# Mutating a nanobody against Piso0_005636

The surface this nanobody covers on the Piso0_005636 protein of Pichia sorbitophila is mostly a long N-terminal loop, with neighbouring strand, loop and helical residues completing the site.

Target sequence: MSSYSTVKATNWRFVELGRVVLINNKDLGAIVEIIDQRRVLIDGPKIQRQAIALTKVVLTPIVLPNLPRGARTGTVTKKWAAADIDAKWAATAWSKKLASRQRRADLTDFERFQVLVLKKQRRYAVKKAIAKA

Starting nanobody: QVQLVESGGGLVQAGGSLRLSCAASGIDVEYNPMAWYRQDPGKQRALVARITSAGNIDYDDSVKGRFTISRDNAKNTVHLQMNSLKPEDTAVYYCNAIDLFRRLEYWGQGTQVTVSS

Co-folded model of the target and the binder:
Amino acid sequence: MSSYSTVKATNWRFVELGRVVLINNKDLGAIVEIIDQRRVLIDGPKIQRQAIALTKVVLTPIVLPNLPRGARTGTVTKKWAAADIDAKWAATAWSKKLASRQRRADLTDFERFQVLVLKKQRRYAVKKAIAKA
Amino acid sequence: QVQLVESGGGLVQAGGSLRLSCAASGIDVEYNPMAWYRQDPGKQRALVARITSAGNIDYDDSVKGRFTISRDNAKNTVHLQMNSLKPEDTAVYYCNAIDLFRRLEYWGQGTQVTVSS
Repeated sequence: MSSYSTVKATNWRFVELGRVVLINNKDLGAIVEIIDQRRVLIDGPKIQRQAIALTKVVLTPIVLPNLPRGARTGTVTKKWAAADIDAKWAATAWSKKLASRQRRADLTDFERFQVLVLKKQRRYAVKKAIAKA
Repeated sequence: QVQLVESGGGLVQAGGSLRLSCAASGIDVEYNPMAWYRQDPGKQRALVARITSAGNIDYDDSVKGRFTISRDNAKNTVHLQMNSLKPEDTAVYYCNAIDLFRRLEYWGQGTQVTVSS
């Protein structure tokens, strides 16, 4: 067998205490505990404290500094506000893309409703014309 | 200890296909970023494709639409399906893994892919 090289990884978003993660392209939470190599405990001001599989989160570049291991919700909320996490997230291109996609999806739903209304108007007009014939 | 073993390389005519496999041990391909890099003679390794635990995939522009990265979590294996191969795809292809917990990067030995005109 052959020997394989191992080097320190750099410029990666590591799984660590305080790492802010995105859930369902919508909600943010901070890692407060690493359960194992598959799961973390997350908490945040807009989510309930929960265990979650790392396959269900996306790591963000944002880290709450100096978060103690197993920090309680009150500590997480206080440090979240002090670190201005919501503002930092809102300033990212990533969050702006998510917001733009949501606005586009909302418009598409409105457009689908308008098409349905126009189809009903068109069917009524055809039905009315047939009745005259 | 982490090992990454590539296979599936070889000689193929332009326009042909190859499927590369990377068998991993000591690291979970489901929960850590896995990637394929390639190295042309005299050049540095360049990213070809990467897949993350959340399923996000990134491709180099030169391979988009032709190459597909995937993983088989049950076999702890990552694949690179290479279609519509061109002579410029000739390189040594390396499997790469990032352990996000230990903050370590791992490389395989590489497998040669040669695309003839």

The binder's CDR3 follows the target loop from T6 to E16, while CDR1 lies against target R38, L54 and T55. Numbering is sequential along each chain, not by an antibody scheme. Every structure and every effect on binding here is predicted by computation, not measured. Each step mutates the incumbent, the best design so far.

## Step 1: E to W at position 105

Changing E to W at position 105, in CDR3, comes out behind in the prediction. The glutamate touches target V7 and A9 and forms a backbone hydrogen bond with V7, whereas tryptophan only grazes S5, T6 and V7. Binder I98 and L104 also lose contact with target A9 and T6, respectively, suggesting that the bulky ring pushes the chains apart.

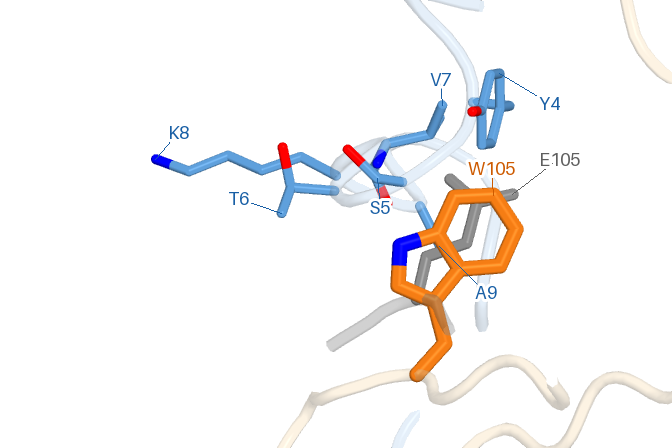
E to W at position 105, with the old side chain gray, the new one orange and target Y4 through A9 blue. In every panel, a dashed line is a polar contact in that particular model; the text goes by what most predictions agree on, which may be fewer bonds.

## Step 2: Y to F at position 106

Y to F at position 106 is predicted to be tolerated, with no gain, so the incumbent stays. Without its hydroxyl, this CDR3 ring trades target T6 for Y4, and binder L100 loses contact with target W12.

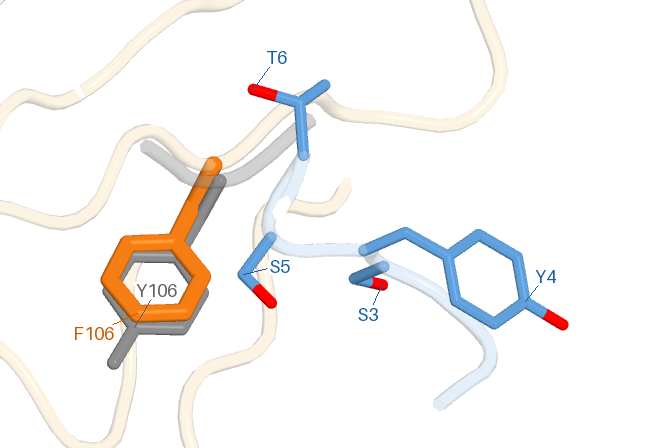
Y to F at position 106, beside target S3 through T6.

## Step 3: R to V at position 103

With R to V at position 103, the design ranks far lower. This CDR3 arginine forms a salt bridge with target E16, leans on F14 and pairs its backbone with that of A9. Valine lacks both reach and charge, which may explain why the variant cannot be placed reliably on the target.

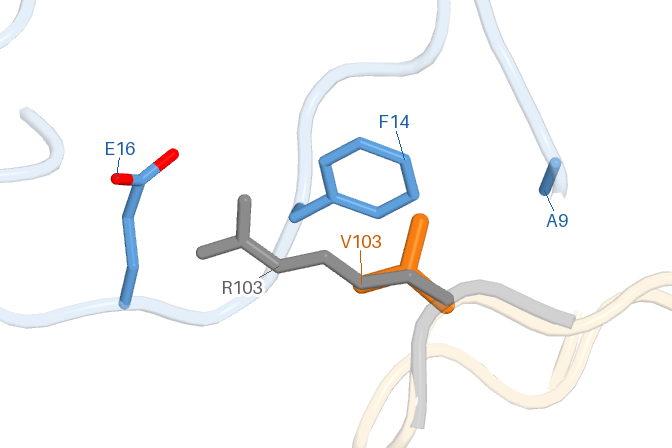
R to V at position 103, overlaid on the incumbent's pose, with target A9, F14 and E16.

## Step 4: Y to T at position 31

Y to T at position 31, in CDR1, ranks higher and gives a new incumbent. Tyrosine rests against target R38, L54 and T55; threonine keeps the R38 contact and hydrogen bonds to the backbone of Q37. A short polar side chain may let the loop settle closer.

Elsewhere, binder E30 gains a salt bridge with target R38, and the backbone of binder L4 bonds to target S2. CDR3 shifts its backbone pairing: R103 leaves target A9 and replaces E105 as the partner of target V7. Binder I98 also loses its contact with A9.

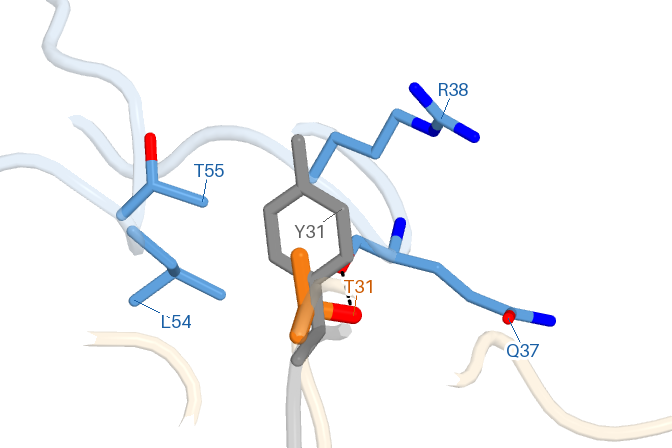
Y to T at position 31, with target Q37, R38, L54 and T55.

## Step 5: R to A at position 103

The variant with R to A at position 103 scores far below the incumbent and has no dependable pose. Alanine could in principle keep the backbone bond to target V7, but a methyl group cannot replace arginine against F14 and E16, so the side chain probably matters.

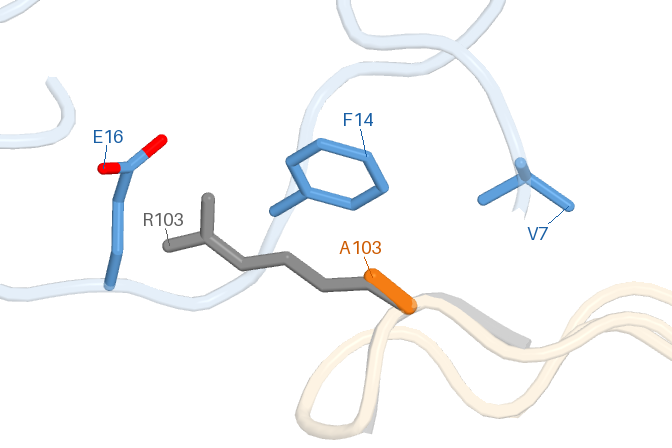
R to A at position 103, overlaid on the incumbent's pose, with target V7, F14 and E16.

## Step 6: E to L at position 30

E to L at position 30 comes out ahead in the prediction and joins T31 in the incumbent. This CDR1 residue gives up its salt bridge with target R38 but stays against T55, whose methyl group may suit a nonpolar neighbour.

Binder T31 now reaches target L54, binder L100 regains target F14, and the backbone of binder R103 returns from target V7 to A9. Binder L4 and L104 let go of target S2 and Y4, respectively. The benefit may lie partly in this wider resettling.

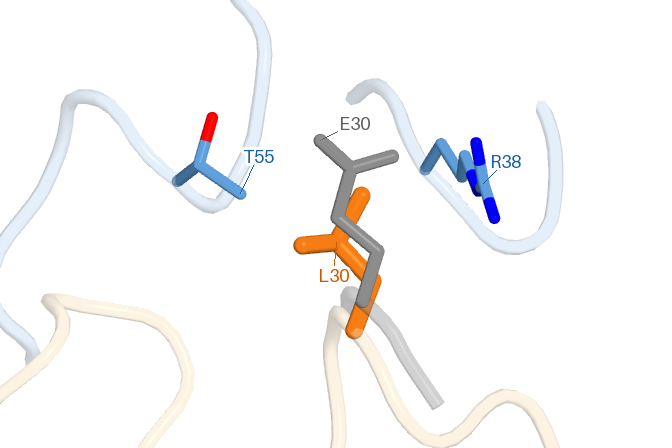
E to L at position 30, with target R38 and T55.

## Step 7: F to Y at position 101

F to Y at position 101 is predicted to be severely damaging. This CDR3 phenylalanine sits among target V15, I34, Q37 and L54, a largely hydrophobic patch. The tyrosine variant finds no convincing placement, perhaps because its hydroxyl is crowded or buried without a partner.

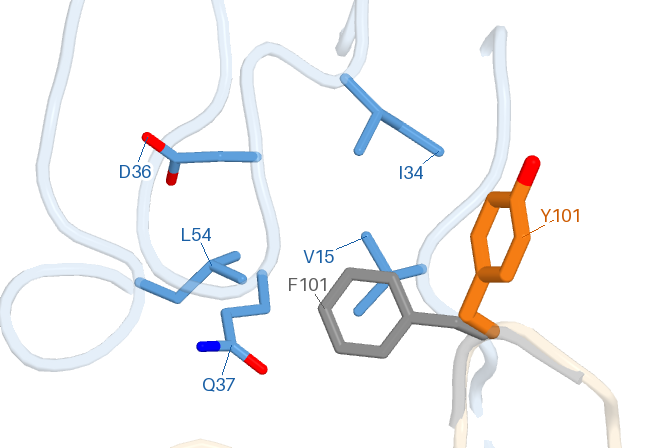
F to Y at position 101, overlaid on the incumbent's pose, with target V15, I34, D36, Q37 and L54.

## Step 8: S to G at position 53

S to G at position 53, in CDR2, ranks about level with the incumbent and is not kept. Serine only brushes target L54 and T55, and glycine only T55, so there seems little to lose.

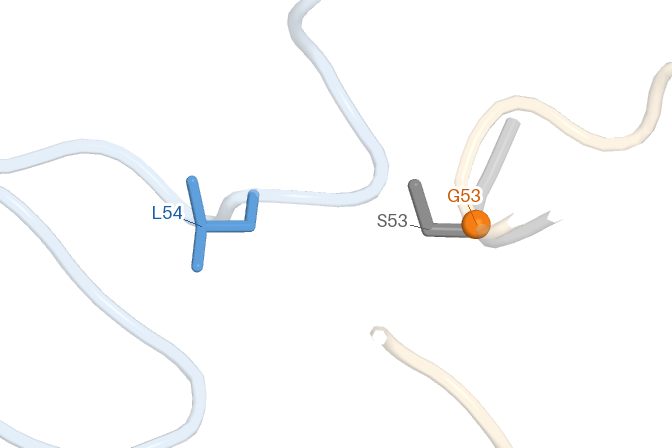
S to G at position 53, near target L54.

## Step 9: D to G at position 28

After D to G at position 28, the nanobody is expected to be a much weaker binder. The CDR1 aspartate lies against target R38 and forms a salt bridge with it; glycine makes no consistent contact. The pose shifts, with binder T31 losing target R38 and L54, and binder Y106 losing target T6. Both the missing charge and a looser backbone could contribute.

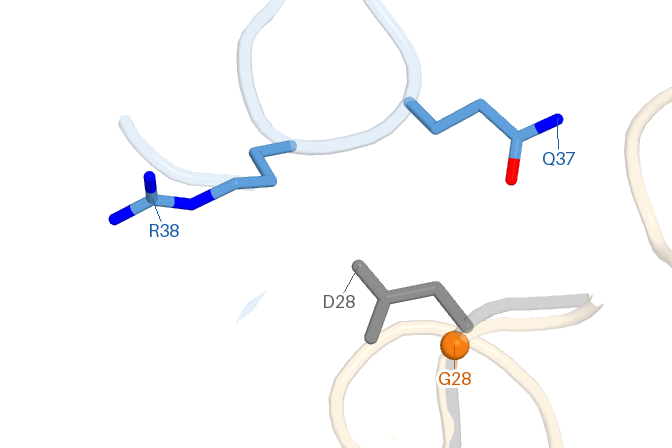
D to G at position 28, with target Q37 and R38.

## Step 10: F to L at position 101

F to L at position 101 falls far behind in the prediction. Leucine is still hydrophobic, yet no reliable pose emerges. Together with the tyrosine result, this suggests that the patch around target V15, I34 and L54 selects for shape as well as nonpolar character.

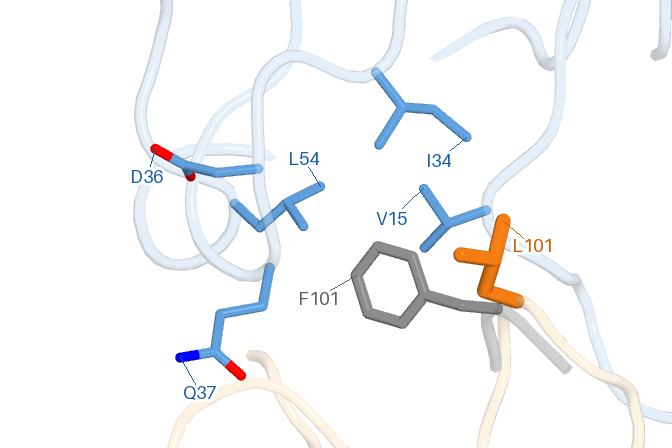
F to L at position 101, overlaid on the incumbent's pose, with target V15, I34, D36, Q37 and L54.

## Step 11: I to E at position 98

Mutating I to E at position 98, in CDR3, gives a design that ranks far lower. Glutamate still touches target W12, as isoleucine does, but binder P33 and R50 lose that ring, and binder L100 loses target F14. New contacts from binder L104 and E105 along target T6 to K8 do not compensate. A charge probably disrupts the nonpolar cluster around W12.

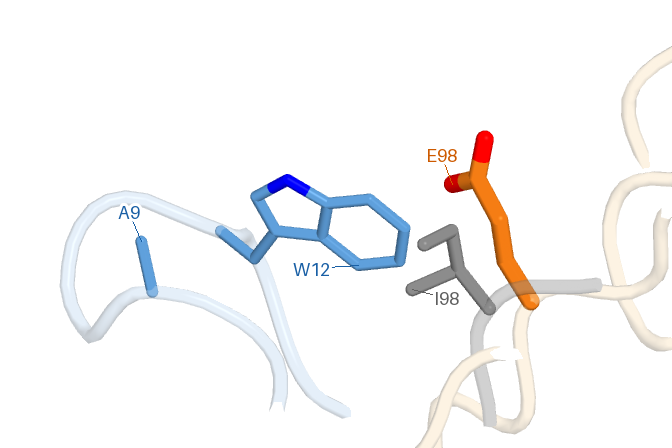
I to E at position 98, with target A9 and W12.

## Step 12: D to Q at position 28

D to Q at position 28 scores below the incumbent. Glutamine touches target Q37 and hydrogen bonds to R38, but the salt bridge is gone. A neutral bond appears to be only a partial substitute for the charge pair.

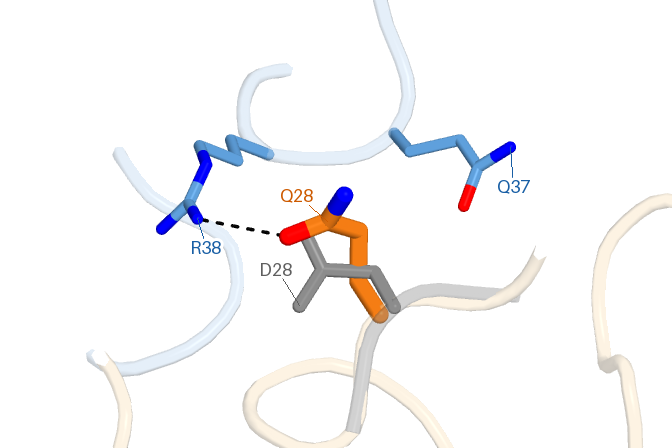
D to Q at position 28, with target Q37 and R38.

## Step 13: L to M at position 104

The ranking hardly moves with L to M at position 104, and leucine stays. Methionine extends this CDR3 contact from target T6 to V7 and K8 as well, so the contacts alone do not explain the lack of gain.

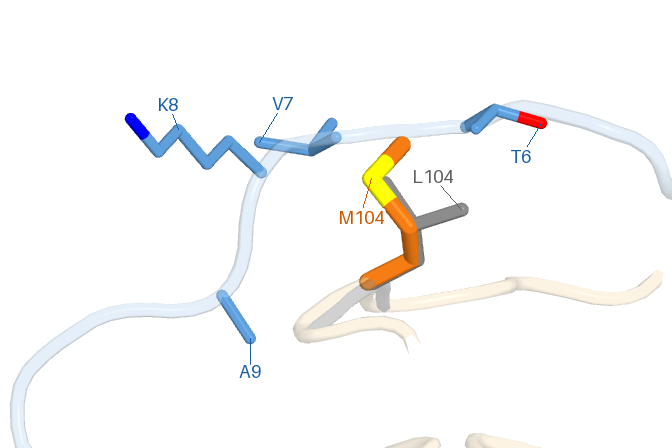
L to M at position 104, alongside target T6 through A9.

## Step 14: Y to L at position 106

Y to L at position 106 is predicted to be neutral and is not carried forward. Leucine meets target T6 as tyrosine does, and binder D28 gains a backbone hydrogen bond to target Q37. An aromatic ring seems unnecessary here.

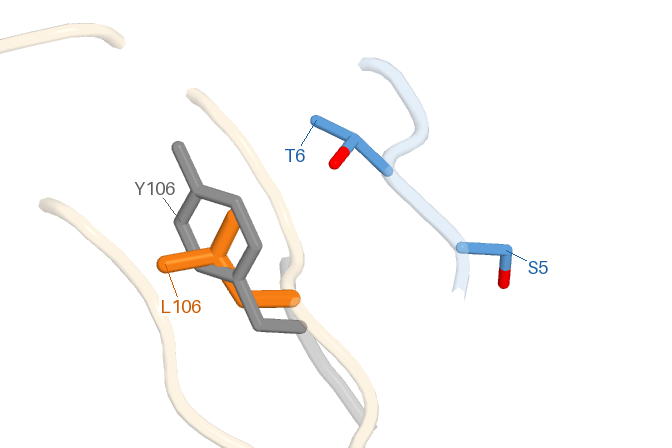
Y to L at position 106, with target S5 and T6.

## Step 15: R to E at position 103

R to E at position 103 is expected to make a far weaker binder. Arginine's contacts with target A9, F14 and E16 give way to no trustworthy pose. Repulsion from E16 is plausible, but neutral valine and alanine also fare badly, so losing arginine may be explanation enough.

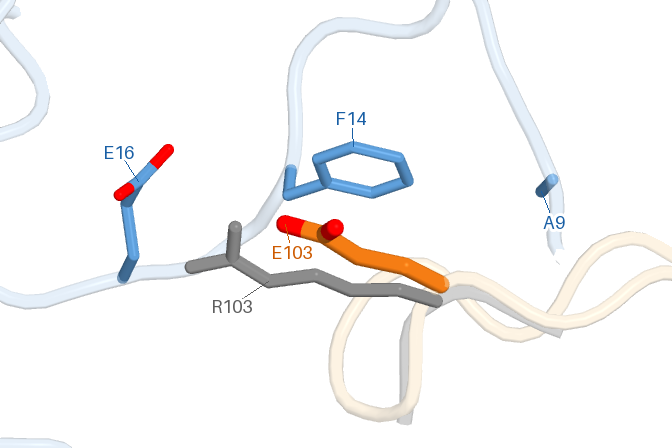
R to E at position 103, overlaid on the incumbent's pose, with target A9, F14 and E16.

## The resulting design and the target's preferences

The best design carries Y to T at position 31 and E to L at position 30. It ranks far higher than the start, with moderate confidence in its predicted interface.

Final nanobody: QVQLVESGGGLVQAGGSLRLSCAASGIDVLTNPMAWYRQDPGKQRALVARITSAGNIDYDDSVKGRFTISRDNAKNTVHLQMNSLKPEDTAVYYCNAIDLFRRLEYWGQGTQVTVSS

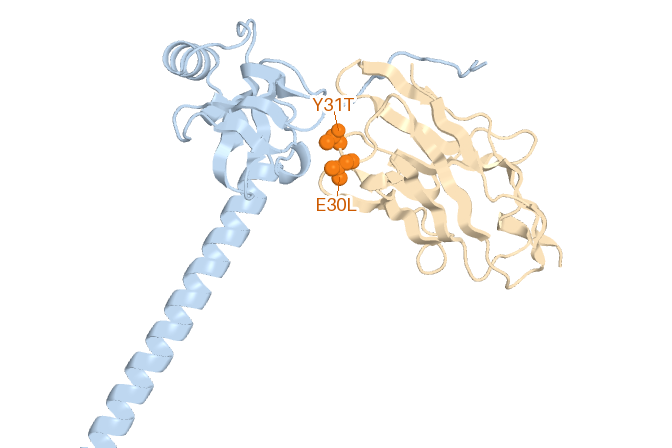
The whole final complex, with the target pale blue, the binder pale orange and the changed side chains, L30 and T31, as orange spheres.

The predictions favor a binder anchored through CDR3: a long, positive R103 by target F14 and E16, a plain phenyl ring at 101 among target V15, I34 and L54, and a nonpolar I98 on target W12. Binder P33, R50 and L100 also surround that tryptophan, though they remain untested. In CDR1, the preference is for an acidic D28 facing target R38, a small polar T31 at the backbone of target Q37, and a nonpolar L30 against target T55.

Binder positions 53, 104 and 106 accept the substitutions tried, without gain. The predictions argue against tryptophan at 105, a negative charge at 98, removing the charge at 28, replacing the arginine at 103, and even conservative changes at 101.